Editing a nanobody against a RelE/StbE family toxin

The target was an mRNA interferase toxin of the RelE/StbE family, from a type II toxin-antitoxin system in Chloroflexota, possibly a single domain of it: MPHRIEISPSAGKDLKRLPLQVCERLEADILALADDPYPKGVHKIQGTQRAYRIRIGSYRIVYEVYKEQQVVVILRVARRSKSTYKGI

The starting binder was a nanobody of 113 residues: QVQLVESGGGLVQPGRSLRLSCAASGYTSEILFMAWYRQAPGKQRELVASINIDGNTRYADSVKGRFTISRDNGKNTVYLQMNSLKPEDTAVYYCNVWFQNYWGQGTQVTVSS

Computed backbone of the complex, before any changes:
Amino acid sequence: MPHRIEISPSAGKDLKRLPLQVCERLEADILALADDPYPKGVHKIQGTQRAYRIRIGSYRIVYEVYKEQQVVVILRVARRSKSTYKGI
Amino acid sequence: QVQLVESGGGLVQPGRSLRLSCAASGYTSEILFMAWYRQAPGKQRELVASINIDGNTRYADSVKGRFTISRDNGKNTVYLQMNSLKPEDTAVYYCNVWFQNYWGQGTQVTVSS
């Protein structure tokens, strides 16, 4: 059975700031994590037990996978170049 | 646990209107995104319209100018006003909460002379 997707409070705040068109595009790829939480291109976040990140276009999605509970918790949705320290 | 209950479907003649409602219950946090999908027999489910908590909307090209999505955040209810209905609008209509994968059981809309 597929995993359940949960949106953390911090990811909810991230999503509320995005244009609806962007959320529409992200929704399909985030839901795909329910069926395959380890898609091609996934990176396990070093120093964590169950956190991962993927890239969807110009966005980075950080999430945790709880295999026993069959849940994926979306932790952050951030634009890769937004508010970077580079150059400033 | 979140439940979604659609209502307002039926059999109508072409050119008529219907208003669908979907009430969400059992939630413990605000619902950020709600959407209407439809699925005709033998076809893939397709996005019809979406609305965010601030009332911004988007529509499939096939329904623009005829359908209007709205929501009542106080009731966690989403509506779909369907005007100028055509036979190709015949489908089961489902409401959905994005990112949390909550689906209703659907309401049948049949447009036929």

The site was mostly helical. It offered hydrophobic side chains, including Ile7, Leu15, Leu20, Cys23 and Ile30, alongside the charged Lys16, Glu24 and Glu27. The nanobody met it with all three binding loops, CDR1 to CDR3, and with Leu47 from its framework. Residues are numbered sequentially along each chain, not by an antibody scheme.

Binding was never measured, and every structure and outcome here is a computed prediction. At each step, a script made one edit to the best design so far, the incumbent.

The first step, R58W in CDR2, was predicted to be tolerated, leaving the incumbent in place. Arg58 had rested against the target's Leu20 and Gln21 and formed a salt bridge with Glu24. Tryptophan kept the packing but not the bridge, and the binder's Glu30 and Leu32 also lost touch with the target's Lys16. Neither salt bridge seemed essential.

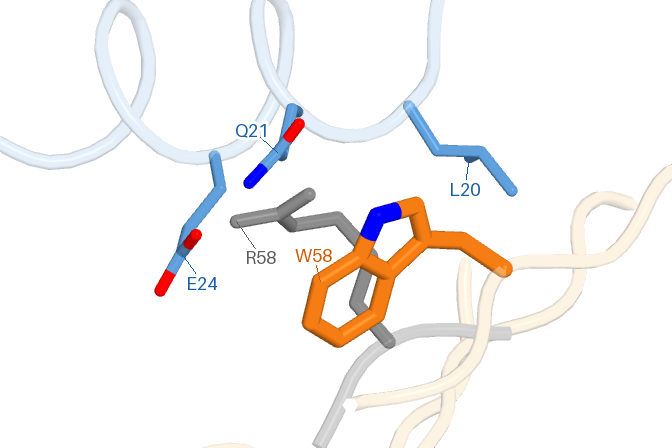
R58W beside the target's Leu20, Gln21 and Glu24, with the old side chain in gray, the new one in orange and target residues in blue. Each close-up shows one of several predicted models, with close polar atoms joined by dashes; the text goes by what most predictions agree on, which may be fewer bonds.

F99A, in CDR3, was predicted to be severely damaging. Phe99 had nestled among the target's Ile7, Leu15, Glu27 and Ile30, and with alanine there the nanobody could not be placed reliably. A methyl group probably left too much of this largely hydrophobic patch uncovered.

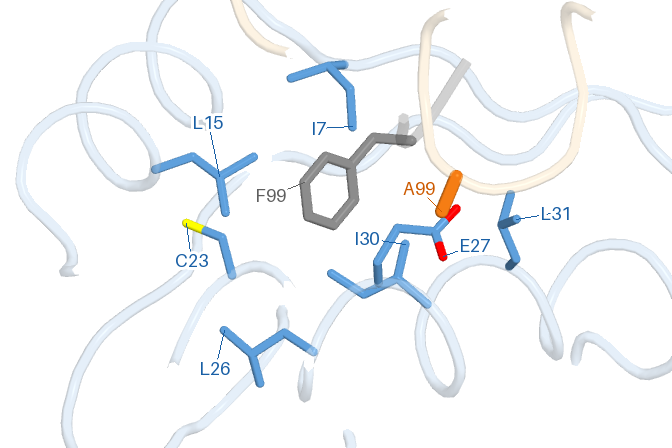
F99A, laid onto the earlier design's pose, among the target's Ile7, Leu15, Glu27 and Ile30.

R58Q made no appreciable difference to predicted binding and was not kept. Glutamine still lay against the target's Leu20 and Gln21, and it replaced the salt bridge with hydrogen bonds to Glu24 and the Gln21 backbone. The binder's Glu30 again lost its bridge to Lys16. Position 58 apparently did not need a charge.

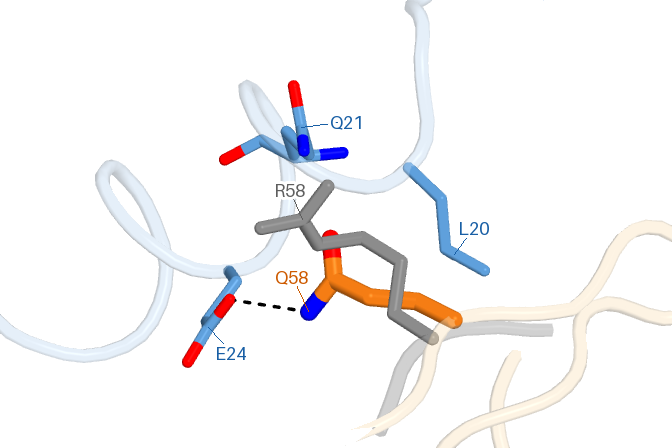
R58Q with the target's Leu20, Gln21 and Glu24.

Next came F99L, expected to be a far weaker binder. Where phenylalanine had covered the patch around the target's Ile7, Leu15 and Ile30, leucine yielded no trustworthy binding arrangement. Hydrophobicity alone seemed insufficient, which pointed to the size or flat shape of the ring.

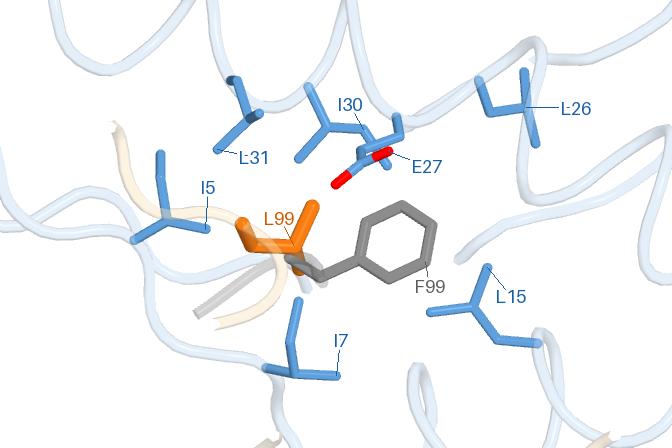
F99L near the target's Ile7, Leu15, Glu27 and Ile30.

E30R, in CDR1, was predicted to destabilize the complex greatly. Glu30 had paired with the target's Lys16, and the arginine variant had no dependable placement. Since that bridge had vanished harmlessly in earlier steps, repulsion from Lys16 or arginine's extra bulk was a likelier cause than the missing pair.

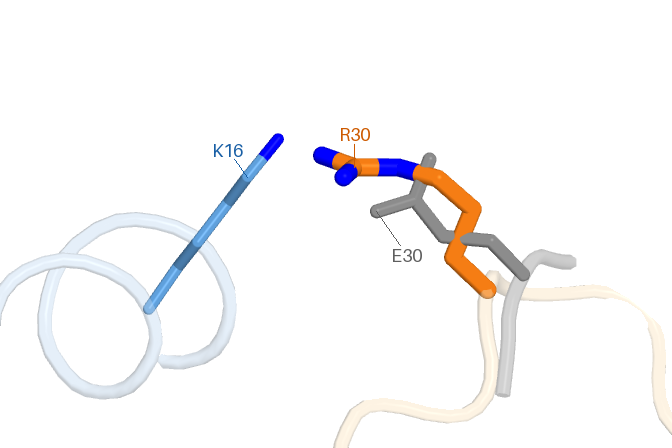
E30R and the target's Lys16.

N96K, at the base of CDR3, was predicted to be advantageous and became the incumbent. Asn96 had made no consistent contact, whereas the longer, positively charged lysine reached the target's Glu27 in a salt bridge. The binder's Phe99 also picked up contact with Leu26. The gain plausibly came from placing a complementary charge right beside the hydrophobic patch.

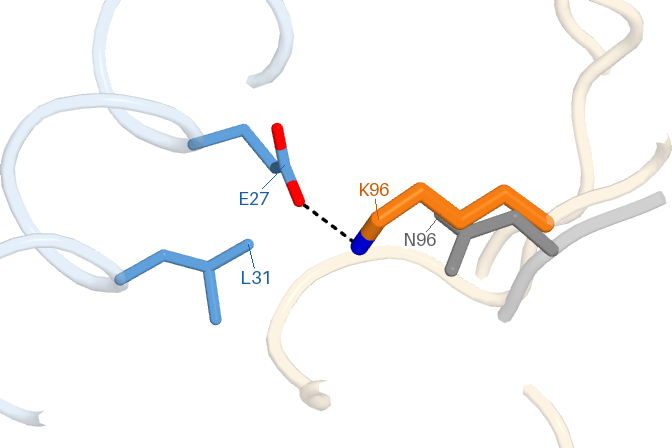
N96K with the target's Glu27 and Leu31.

With K96P, the nanobody was expected to be a weaker binder, so lysine stayed. Proline made no lasting contact, and both the bridge to the target's Glu27 and Phe99's contact with Leu26 disappeared. Those losses could explain the result, although proline may also have strained the backbone.

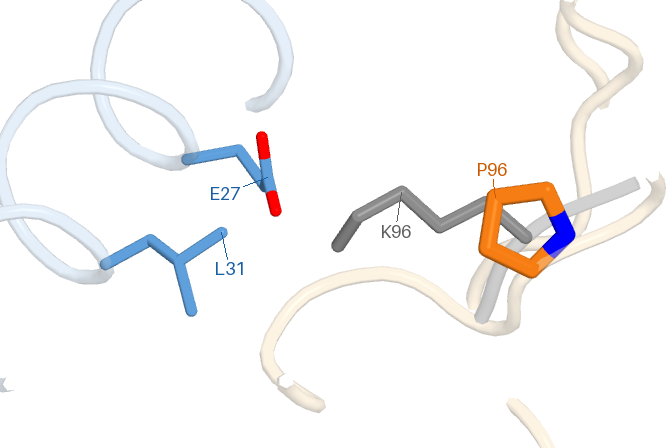
K96P beside the target's Glu27 and Leu31.

The CDR3 edit Q100F was predicted to be neutral and was set aside. Glutamine had only grazed the target's Ile5 and Leu31, and phenylalanine did the same. A hydrophobic ring presumably had little to offer where it was not buried against the target.

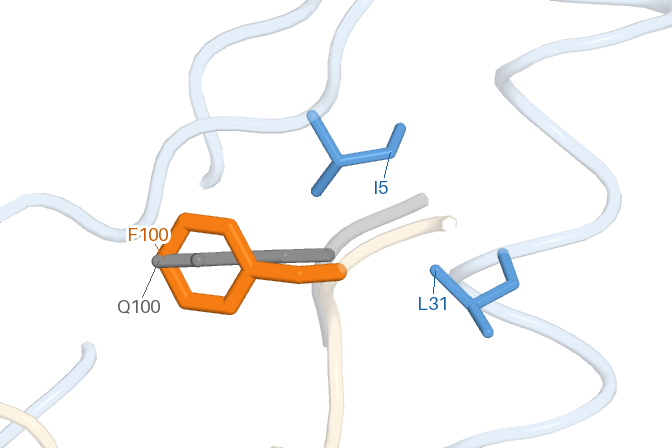
Q100F near the target's Ile5 and Leu31.

F99H was predicted to destabilize the complex severely. In the incumbent, Phe99 contacted the target's Ile7, Leu15, Cys23, Leu26, Glu27 and Ile30, and its backbone hydrogen-bonded to Glu27. Histidine left the nanobody without a convincing position. Its ring is flat but smaller and more polar, so the three replacements together suggested a need for both bulk and hydrophobicity.

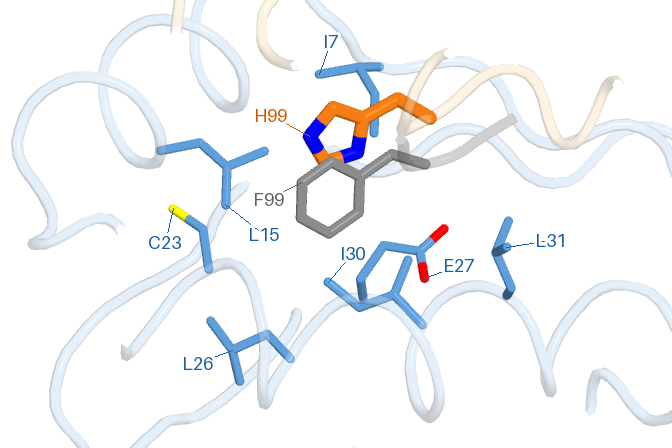
F99H, laid onto the earlier design's pose, among the target's Ile7, Leu15, Cys23, Leu26, Glu27 and Ile30.

One residue away, W98Y was expected to give a much weaker binder. Trp98 had spanned the target's Leu20, Cys23, Glu24 and Glu27, but tyrosine reached only the two glutamates. The binder's Leu47 lost Glu24, and its Phe99 lost Leu26. New contacts from Ser50 and Arg58 to the target's Glu24, and from Asn101 to its Leu31, did not compensate. Tryptophan's double ring was probably needed to reach the nonpolar part of this surface.

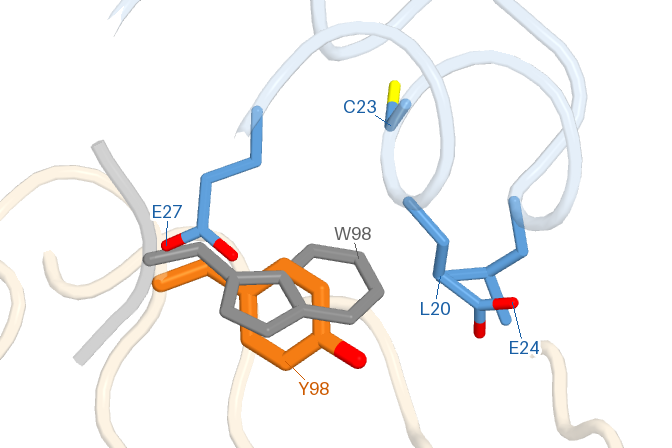
W98Y with the target's Leu20, Cys23, Glu24 and Glu27.

T57N, in CDR2, was predicted to be tolerated without displacing the incumbent. Threonine and asparagine both merely brushed the target's Leu20, so this exchange of small polar side chains had little contact to alter.

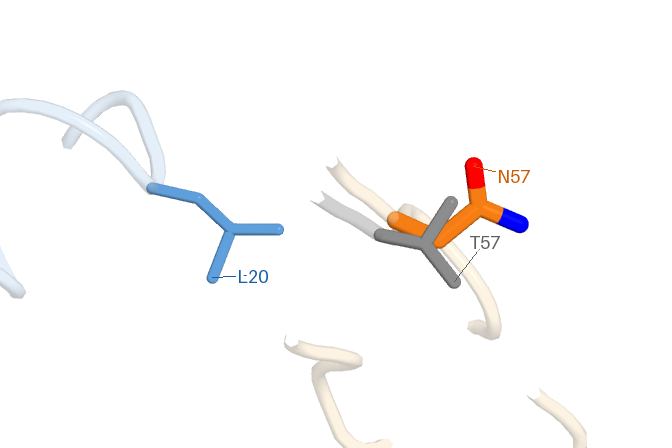
T57N and the target's Leu20.

N101Q, in CDR3, was predicted to stabilize the complex and joined N96K in the incumbent. Asn101 had hydrogen-bonded to the backbone of the target's His3. Glutamine kept that bond, added one to the Ile5 backbone, and settled against Arg4 and Ile5. One extra methylene apparently let the same amide group engage the target's strand.

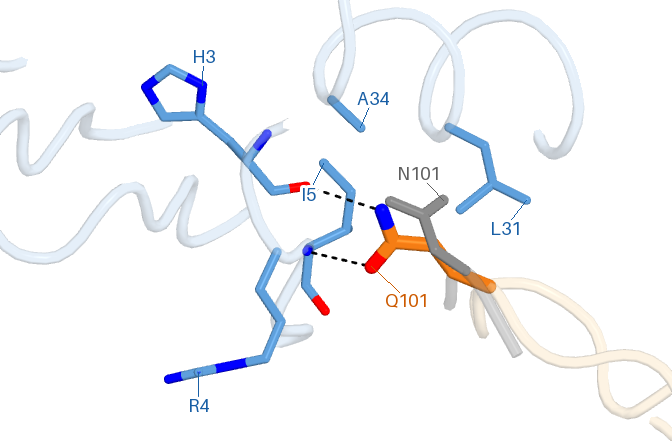
N101Q with the target's His3, Arg4, Ile5, Leu31 and Ala34.

K96N restored the original residue at that position and was predicted to be damaging, so it was dropped. The salt bridge to the target's Glu27 vanished, as did the contacts of the binder's Phe99 with Cys23 and its Gln101 with Arg4. Lysine therefore still seemed to contribute with Gln101 present.

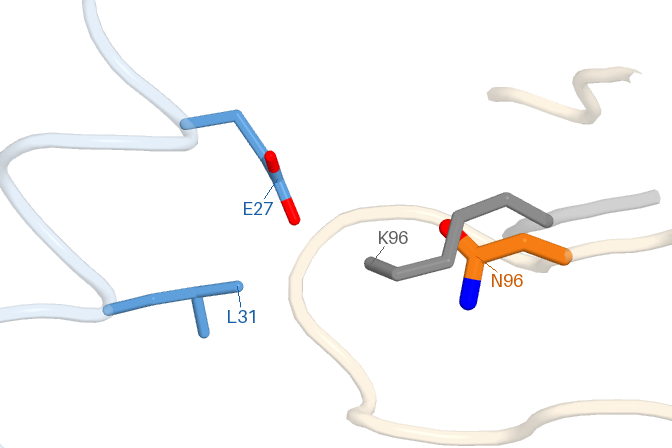
K96N near the target's Glu27 and Leu31.

For I51F, in CDR2, the prediction was a far weaker binder. Both residues only skimmed the target's Leu20, yet the binder's Gln101 lost its packing against Arg4 and Ile5. The local contacts did not explain so large an effect, though the bigger side chain may have disturbed the nanobody's own structure.

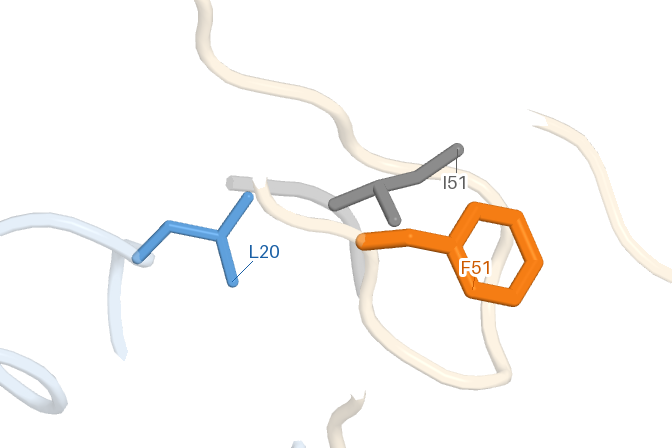
I51F and the target's Leu20.

L32Q, in CDR1, was predicted to be highly damaging. Leucine had lain against the target's Gly12 and Lys16. Glutamine touched Ile7 instead, and the binder's Ile53 also parted from Lys16. A glycine and the hydrocarbon stem of a lysine can form a nonpolar ledge, which likely suited leucine better than an amide.

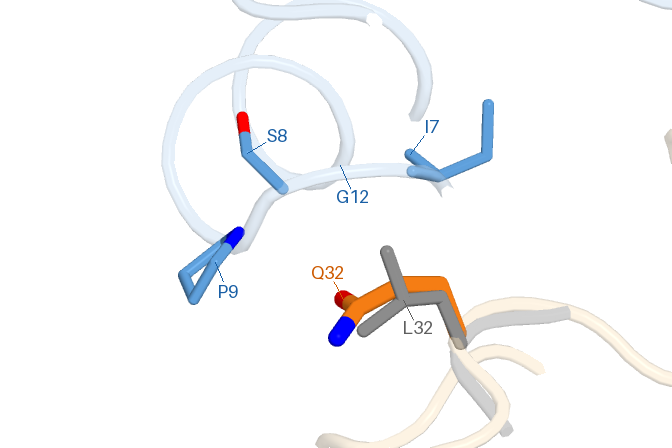
L32Q, with the old binder laid onto the new pose, near the target's Ile7, Ser8, Pro9 and Gly12.

W98R was predicted to destabilize the complex sharply. Arginine lay against the target's Glu27 and formed a salt bridge with it, but gave up Leu20, Cys23 and Glu24. The binder's Phe33, Leu47 and Arg58 lost Leu20, Glu24 and Gln21, respectively. Its Gln100 and Tyr102 gained hydrogen bonds to the target's Glu6, and Gln100 met Ile7. As with tyrosine, new contacts apparently could not replace the broad face of tryptophan.

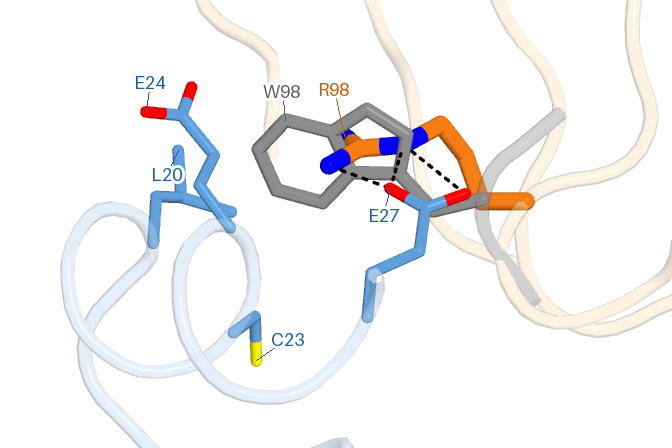
W98R with the target's Leu20, Cys23, Glu24 and Glu27.

The best design overall carried N96K/N101Q, had a confidently predicted interface, and was expected to be a much stronger binder than the starting nanobody: QVQLVESGGGLVQPGRSLRLSCAASGYTSEILFMAWYRQAPGKQRELVASINIDGNTRYADSVKGRFTISRDNGKNTVYLQMNSLKPEDTAVYYCKVWFQQYWGQGTQVTVSS

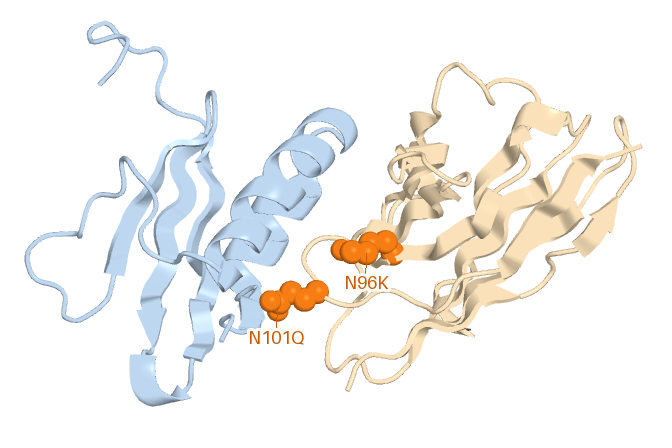
The whole final complex, with the target in pale blue, the binder in pale orange and the side chains changed by N96K/N101Q as orange spheres.

The predictions favored a binder built around two large aromatic residues: Phe99 in the patch formed by the target's Ile7, Leu15, Cys23, Leu26 and Ile30, and Trp98 along the helix from Leu20 to Glu27. Around these, they favored a nonpolar Leu32 against the target's Gly12 and Lys16, a positive Lys96 paired with its Glu27, and Gln101, an amide long enough to reach its backbone at both His3 and Ile5. The binder's Phe33, Leu47 and Ile53 also made contact but were never edited.

Binder positions 57, 58 and 100 accepted the replacements tried, without predicted benefit. The edits to avoid were smaller or more polar residues at 98 and 99, even conservative ones, along with glutamine at 32, arginine at 30, phenylalanine at 51 and removal of the charge at 96.